The target was a gamma-glutamylcyclotransferase from Wenzhouxiangellaceae.

Target sequence: MKKSSVHYLAYGSNLHPARLEARLGPVTCLGKVALPGWRLCFDKRGSDGSAKANLRAAPGTGQVAWGAVFRLNRAQYAELDRFEGAGRGYETFWLDLMLAGREQAALTYLSPSHWLTDNTQPYDWYRDLVLAGARYHEFPKDYCAAIARIPAVEDSDTKRAARQNSLLGSTGCAGRGDREEDEKQARKP

Starting minibinder sequence: MDEMIAIQRVAYEYLVEKLEVNPGELNLKALYEDARKEMESRGVSTSKFTFRELKALYRVARQ

This is the structural model for those sequences.
Amino acid sequence: MKKSSVHYLAYGSNLHPARLEARLGPVTCLGKVALPGWRLCFDKRGSDGSAKANLRAAPGTGQVAWGAVFRLNRAQYAELDRFEGAGRGYETFWLDLMLAGREQAALTYLSPSHWLTDNTQPYDWYRDLVLAGARYHEFPKDYCAAIARIPAVEDSDTKRAARQNSLLGSTGCAGRGDREEDEKQARKP
Amino acid sequence: MDEMIAIQRVAYEYLVEKLEVNPGELNLKALYEDARKEMESRGVSTSKFTFRELKALYRVARQ
């Protein structure tokens, strides 16, 4: 086989393994990475009328974004590309990053400017999903706090909101003995 | 970032095509110059497309 695996950089809703593994099956996490000269934005126009996460270059500003790197096999990459790929407002981008003291190329998805919006907010469940992923990977506290402060709106599609919140309650929040807590957290907020 | 996204798209697609036709090791300097010409023909500015960027994309395309 010509291509057996790819390193994928997640920075948004795919940060949390519950979300990512629900789509791709079990993945290998290689760890968190700092992205100097990048900033996290919620400015990509979503098909559901809300804003989604994007990374913007911010060279020379001292800003640092954060992400997590996953190793995907060929089938997982193909599946990821189906739901992230061209025509959905994201484009592939190979980003050099430092992982475990080594410079490596990782695939990510960035939004070109004609998909961006400045007058739309993320849904609260979407921002919370990004935040949960950031906390799971132990990104810096100030970075997580900044995500928590991003303005968000309630999703009027209550079934969609409940489904998204239950994903975190069923896997991401559960320790080995937390099943009762997960069921309560999976209920609508 | 629009410019860099476009540069990578053109260069990566070009490299994948060349490796599919000729999977042996290719002349990276020649590939760089040809990729720049392809970008120009598509109206993509080459000002931020360095040989270092080509080498990185070539390694990725061979994976």

All structures and outcomes here were computed rather than measured, so every statement about binding is a prediction drawn from a modelled interface.

## Step 1: positions 1 and 8

The starting binder, the first template, received M to W at position 1 and Q to W at position 8. Its M1 had rested against target W38, A57 and F93, while its Q8 lay against target F93 and W94 and hydrogen-bonded to the W94 backbone. Grafting both mutations onto the template greatly loosened its predicted grip. The variant could not be placed reliably and was dropped. Either indole ring may have been too bulky for its site.

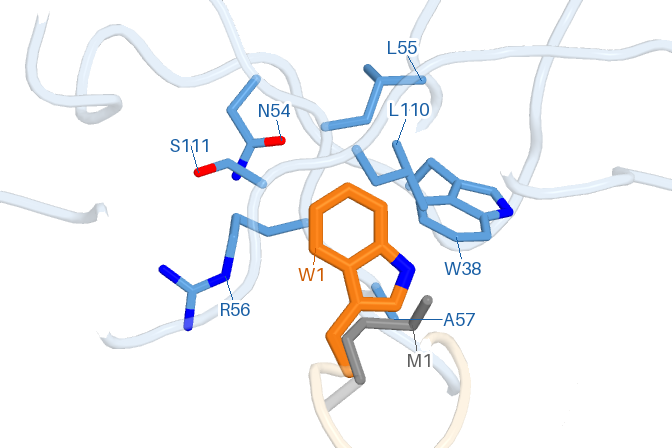
M to W at position 1, overlaid on the earlier pose near target W38 and A57, with the old side chain gray, the new one orange and target residues blue. Here and below, any dashes link polar atoms that lie close in one sampled model; some don't hold up in repeat predictions, and the text doesn't count them.

## Step 2: positions 5 and 57

Next came I to V at position 5 and L to M at position 57, in the binder's first and third helices. The isoleucine had touched target E91, and the leucine target W94. The pair worsened predicted binding and was not kept. No dependable pose emerged, though a shorter side chain at one site and a more flexible one at the other could have weakened the packing.

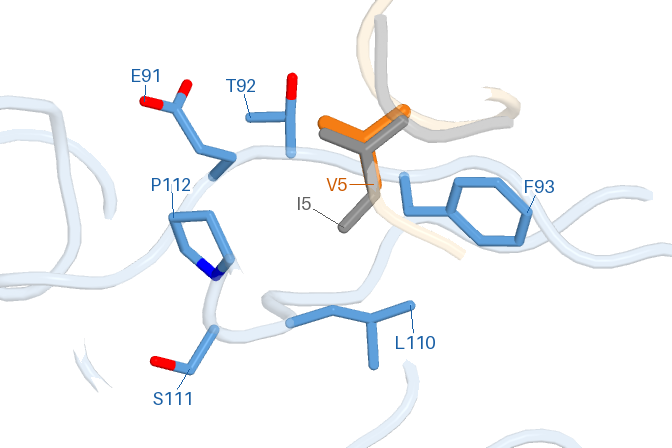
I to V at position 5, beside target E91, F93 and L110.

## Step 3: positions 8 and 52

Q to L at position 8 replaced the amide bonded to the target's W94 backbone, and R to F at position 52 replaced an arginine that only grazed target E103. For this variant, the computed strength of binding shrank sharply, and the template stood. Its placement was uncertain. Leucine cannot form a side-chain hydrogen bond, a plausible cost, although the new phenylalanine may also have contributed.

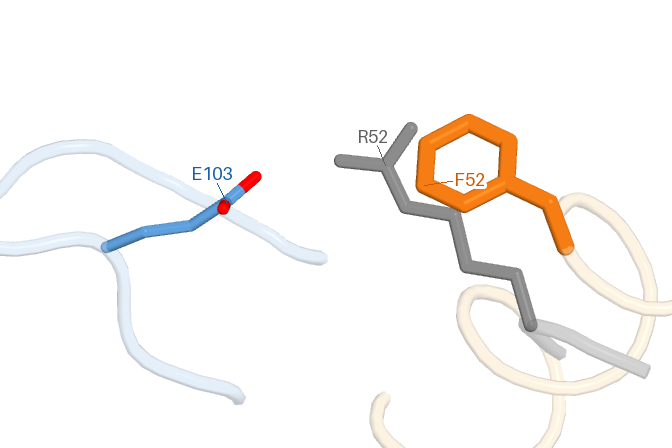
R to F at position 52, overlaid on the earlier pose near target E103.

## Step 4: positions 8 and 27

Q to N at position 8 shortened the side chain lying against target F93 and W94, while N to D at position 27 altered a binder loop residue with no lasting target contact. Swapped into the template, these mutations boosted predicted binding, and both were carried forward. Binder N8 kept the packing and the hydrogen bond to the W94 backbone, although binder M1 lost touch with target F93. The shorter amide may have made the same bond with less flexibility to surrender, but its effect was not separated from that of the loop mutation.

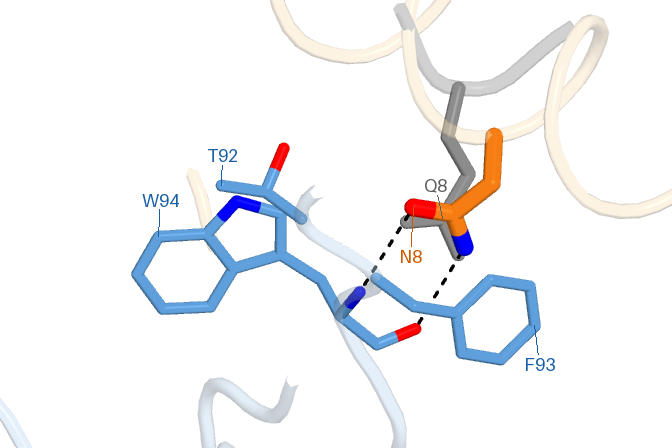
Q to N at position 8, beside target T92, F93 and W94.

## Step 5: positions 9 and 12

The first helix received R to Y at position 9 and Y to W at position 12. The arginine had formed a salt bridge with target E91, and the tyrosine had leaned on the target's M1 and W94. Adding the pair greatly weakened the template's modelled grip, so neither was retained. No trustworthy pose was found. Tyrosine lacks the charge needed for the salt bridge, and the larger ring at position 12 may have fitted poorly.

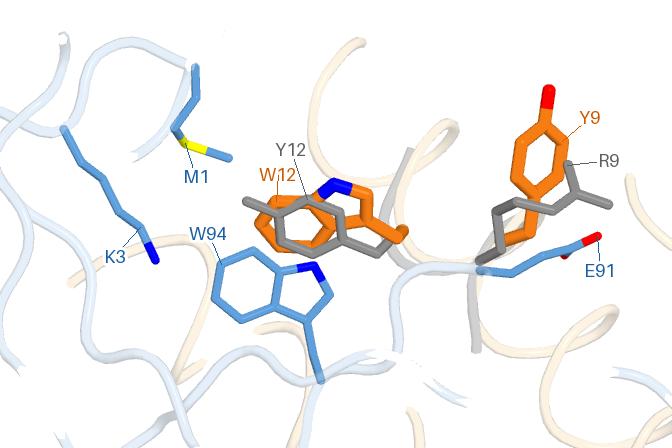
R to Y at position 9 and Y to W at position 12, overlaid on the earlier pose near target E91 and W94.

## Step 6: positions 5 and 8

I to S at position 5 was combined with N to H at position 8. In the template, the isoleucine touched target E91 and L110, and the asparagine held the target's W94 backbone. This combination, which made predicted binding much worse, was discarded. It had no reliable pose, but serine offers little nonpolar surface, and a histidine ring may not reproduce an amide's bonding geometry.

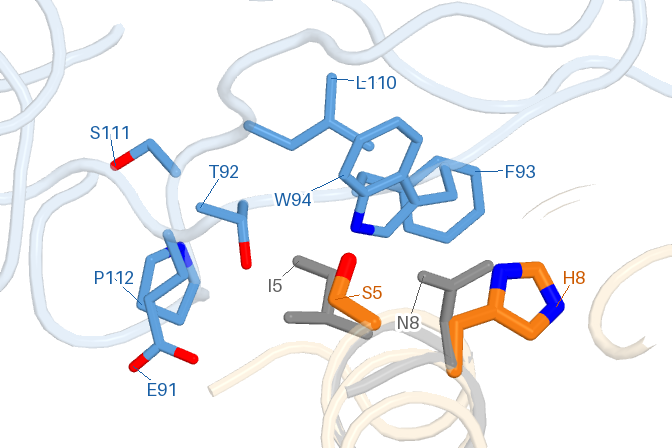
I to S at position 5 and N to H at position 8, overlaid on the earlier pose near target E91, W94 and L110.

## Step 7: positions 5 and 8 again

The same sites took I to A at position 5, next to target E91 and L110, and N to I at position 8, next to target F93 and W94. The expected strength of binding fell steeply, leaving the template unchanged. The model settled on no clear arrangement. Alanine probably left a gap, while isoleucine had no polar side-chain group to offer the target backbone.

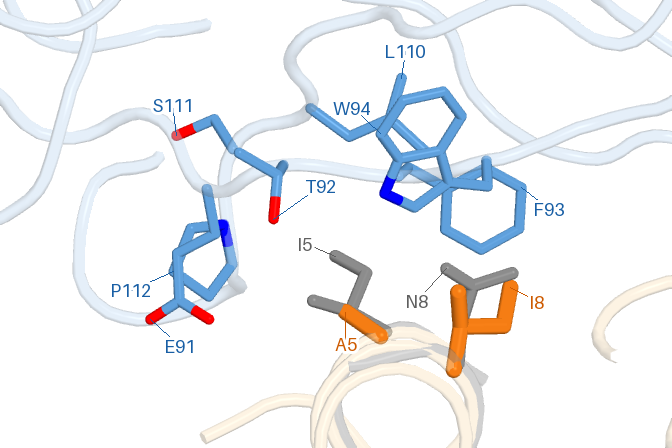
I to A at position 5 and N to I at position 8, overlaid on the earlier pose near target F93, W94 and L110.

## Step 8: positions 2 and 20

D to N at position 2 accompanied E to R at position 20. The aspartate had touched target P112 and S113, hydrogen-bonding to both the backbone and side chain of the serine; the glutamate had no regular target partner. Introduced into the template, the mutations severely impaired predicted binding and were rejected. The pose was unresolved. A neutral amide may have accepted those bonds less well than a carboxylate, though the charge reversal at position 20 could also have mattered.

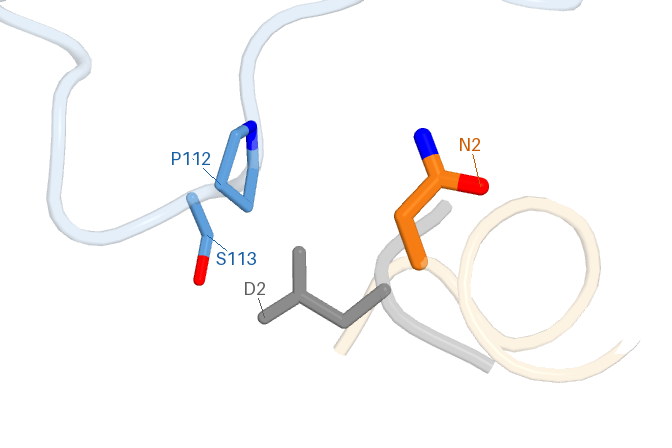
D to N at position 2, overlaid on the earlier pose near target P112 and S113.

## Step 9: positions 59 and 60

The third helix received R to Y at position 59 and V to K at position 60. The arginine had formed salt bridges with target D96 and E103, and the valine had nestled against target W94 and A105. Grafting these mutations onto the template loosened its computed grip considerably, and they were set aside. No convincing pose remained. Possible costs were the removal of a charge facing two acids and the addition of one at a nonpolar patch.

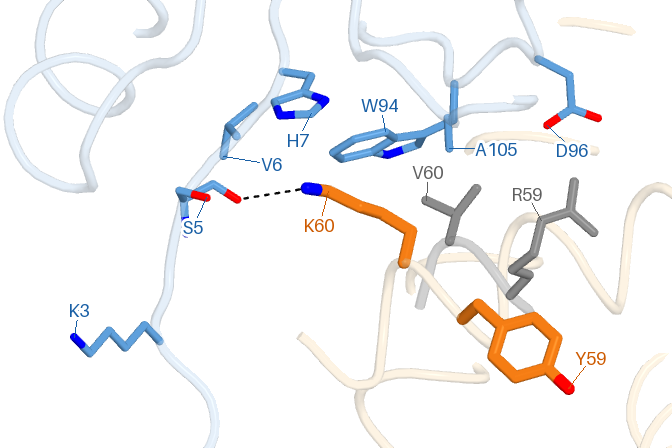
R to Y at position 59 and V to K at position 60, near target W94, D96 and A105.

## Step 10: position 8

A single mutation, N to V at position 8, replaced the residue that touched target F93 and W94 and bonded to the latter's backbone. It worsened predicted binding markedly, so the asparagine stayed. Although the variant could not be positioned with confidence, the loss here belonged to one site. Valine is close to asparagine in size, which suggested that the amide's hydrogen bond mattered, though valine's branched shape is also a poor fit for helices.

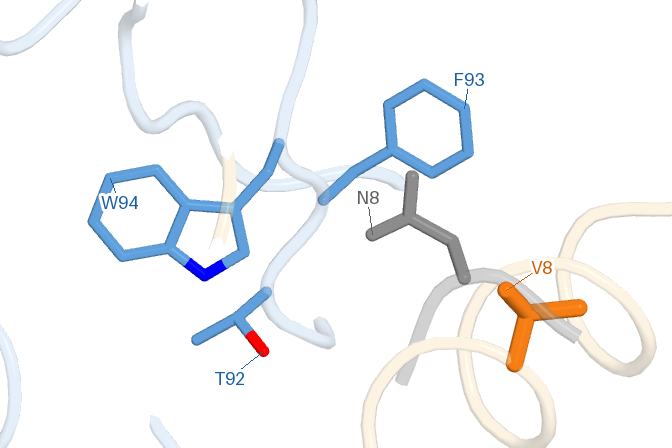
N to V at position 8, overlaid on the earlier pose near target F93 and W94.

## Step 11: positions 8 and 59

N to E at position 8 changed the partner of the target's W94 backbone, and R to G at position 59 removed the partner of target D96 and E103. For this variant, modelled binding strength dropped far below that of the template, which was retained. The contacts could not be established. A charged glutamate side chain cannot donate a hydrogen bond as an amide can, and glycine both forfeits the salt bridges and tends to destabilize helices; either could have been responsible.

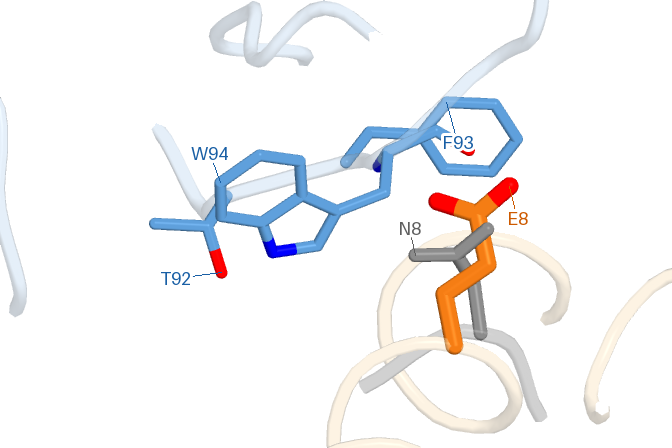
N to E at position 8, overlaid on the earlier pose near target T92, F93 and W94.

## Step 12: positions 8 and 61

N to R at position 8 was paired with A to S at position 61. The asparagine had sat against target F93 and W94, whereas the alanine merely brushed target K3. Placed in the template, the pair badly impaired expected binding and went no further. There was no firm pose to inspect, but arginine was plausibly too long for a site so near the target backbone.

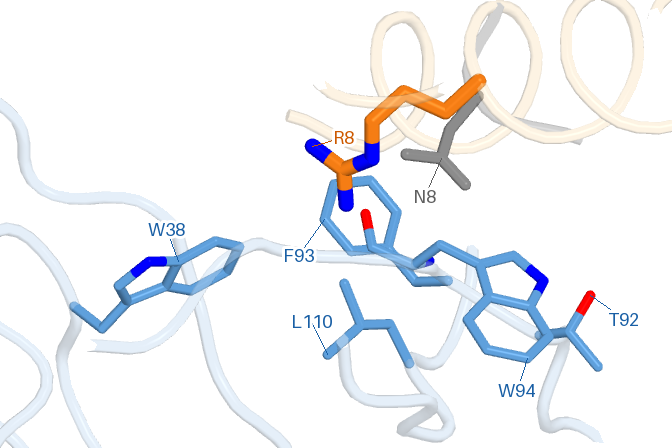
N to R at position 8, overlaid on the earlier pose near target W38, F93 and W94.

## Step 13: position 56

A to L at position 56 enlarged a third-helix residue that had scarcely reached target D96. Grafting it onto the template greatly improved the predicted grip, and the variant became the new template. The leucine packed against target L95 and A105. As the only mutation, it accounted for the gain, probably by covering a nonpolar patch on the target's strands that alanine was too short to reach.

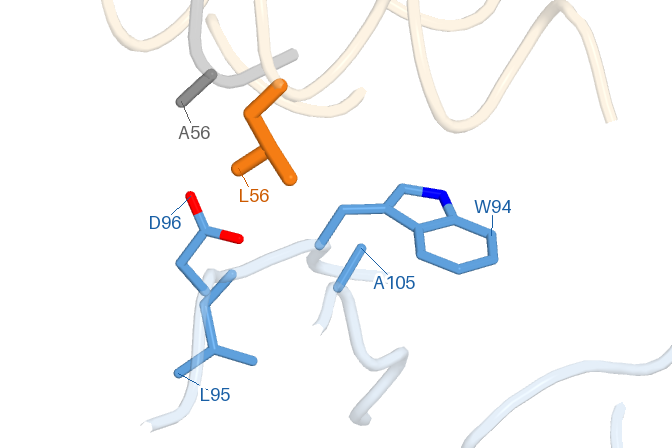
A to L at position 56, beside target L95, D96 and A105.

## Step 14: positions 8 and 12

N to F at position 8 and Y to W at position 12 enlarged two residues that both touched target W94, the asparagine also bonding to its backbone. Together they made computed binding far worse and were abandoned. No credible pose was obtained. Two larger rings a helical turn apart may have crowded the target's tryptophan, and phenylalanine could not supply the hydrogen bond.

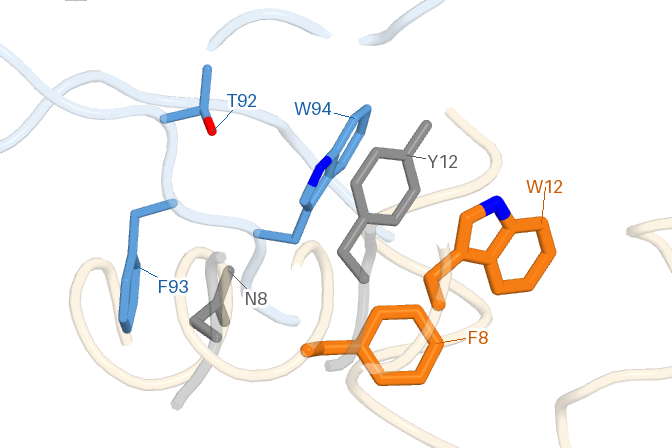
N to F at position 8 and Y to W at position 12, overlaid on the earlier pose near target F93 and W94.

## Step 15: positions 36 and 60

R to K at position 36 changed a second-helix residue with no persistent target contact, and V to A at position 60 trimmed a side chain resting on target W94. For this variant, the predicted strength of binding grew, and both mutations entered the template. Binder A60 still touched W94, and its backbone now hydrogen-bonded to target K3. Binder L56 gained contact with target D96, while binder R52 lost a salt bridge to target E103. The smaller, helix-favoring alanine may have let the helix seat better, although the lysine's share was unknown.

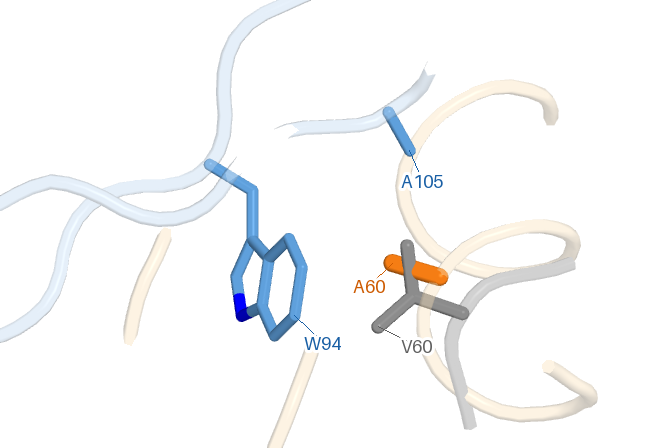
V to A at position 60, beside target W94 and A105.

## Step 16: positions 8 and 56

N to Q at position 8 restored the original amide beside target F93 and W94, while L to R at position 56 replaced the leucine touching target L95, D96 and A105. Swapped into the template, they strongly impaired modelled binding and were not adopted. The glutamine kept the hydrogen bond to the W94 backbone. The arginine lay along target W94, L95 and D96 and formed a salt bridge with D96, but did not touch A105. Elsewhere, binder M1 and I5 gained target F93, while binder M1 lost target R56 and binder M4 lost target W38 and A57. The new salt bridge apparently could not make up for the altered packing along the two helices.

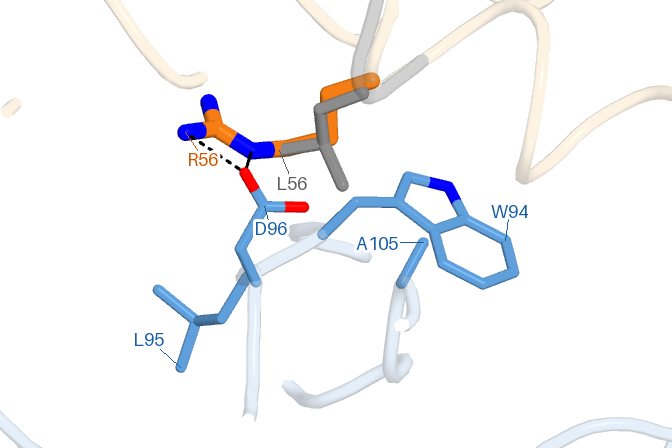
L to R at position 56, near target W94, L95, D96 and A105.

## Step 17: positions 5 and 62

I to T at position 5 replaced the residue touching target E91 and L110, and R to S at position 62 replaced one without a stable target contact. Adding them loosened the predicted grip substantially, so the template stood. The binder shifted: its threonine hydrogen-bonded to target E91 and the T92 backbone but no longer reached L110. Binder N8 gained hydrogen bonds to target T92 and W94, yet binder M1 left target R56 and A57, and binder D2 lost its bond to the target's S113 backbone. The added polar contacts seemed to come at the expense of the binder's N-terminal anchoring.

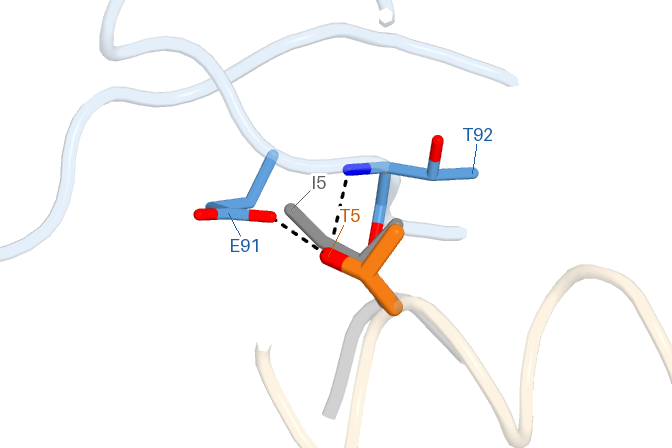
I to T at position 5 near target E91 and T92, with the old binder overlaid on the new pose.

## Step 18: positions 60 and 61

A to Y at position 60 came with A to Y at position 61. The first alanine had touched target W94 and bonded through its backbone to target K3, which the second only skimmed. The pair worsened predicted binding greatly and was not kept. Binder Y60 preserved both interactions and also reached target A105 and A106, while binder Y61 still hardly met K3. These contacts did not explain the loss, though the extra bulk may have strained the fit.

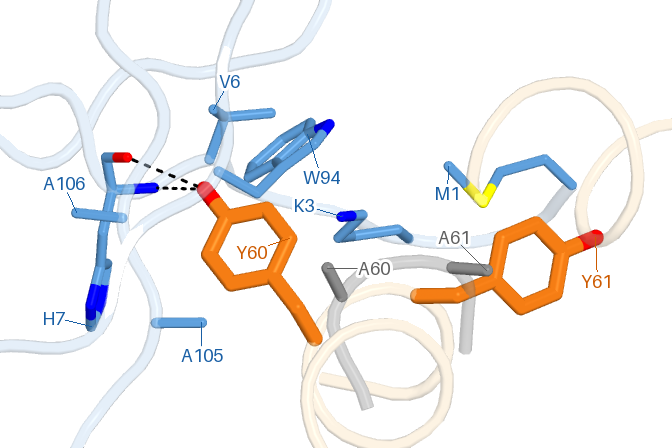
A to Y at positions 60 and 61, near target K3, W94, A105 and A106.

## The resulting design

The best design was the template formed in step 15, which was predicted to bind far better than the start. It carried Q to N at position 8, N to D at position 27, R to K at position 36, A to L at position 56 and V to A at position 60.

Final sequence: MDEMIAINRVAYEYLVEKLEVNPGELDLKALYEDAKKEMESRGVSTSKFTFRELKLLYRAARQ

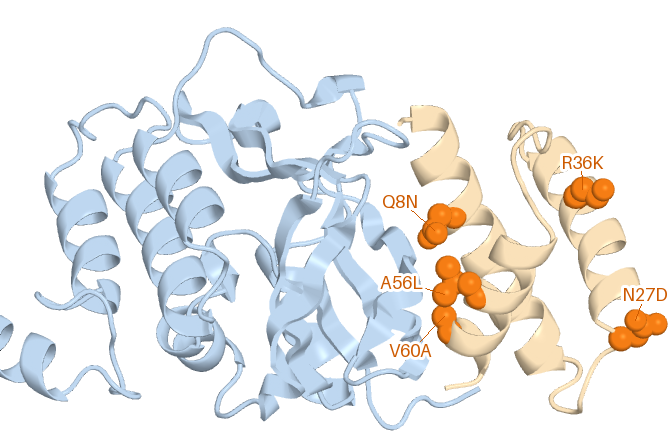
The final complex, with the target pale blue, the binder pale orange and side chains that differ from the start shown as orange spheres.

The predictions favored a binder whose first and third helices gathered around target W94. The clearest gain came from leucine at position 56, against target L95 and A105. Position 8 suited a neutral amide bonded to the W94 backbone, with asparagine in the best design. Position 5 suited isoleucine reaching target L110, and position 60 a small side chain, although both preferences rested on paired mutations.

The favored design also kept methionines at positions 1 and 4 against target W38 and A57, and tyrosine at 12 and leucine at 57 against W94. Around this packing, aspartate at 2 hydrogen-bonded to target S113, and arginines at 9 and 59 paired with target E91 and D96, respectively. The predictions argued against giving up those charges, replacing the amide at 8, shrinking position 5, putting a charge at 56, or adding bulk at 1, 12 or 60. Extra contacts alone did not ensure better predicted binding.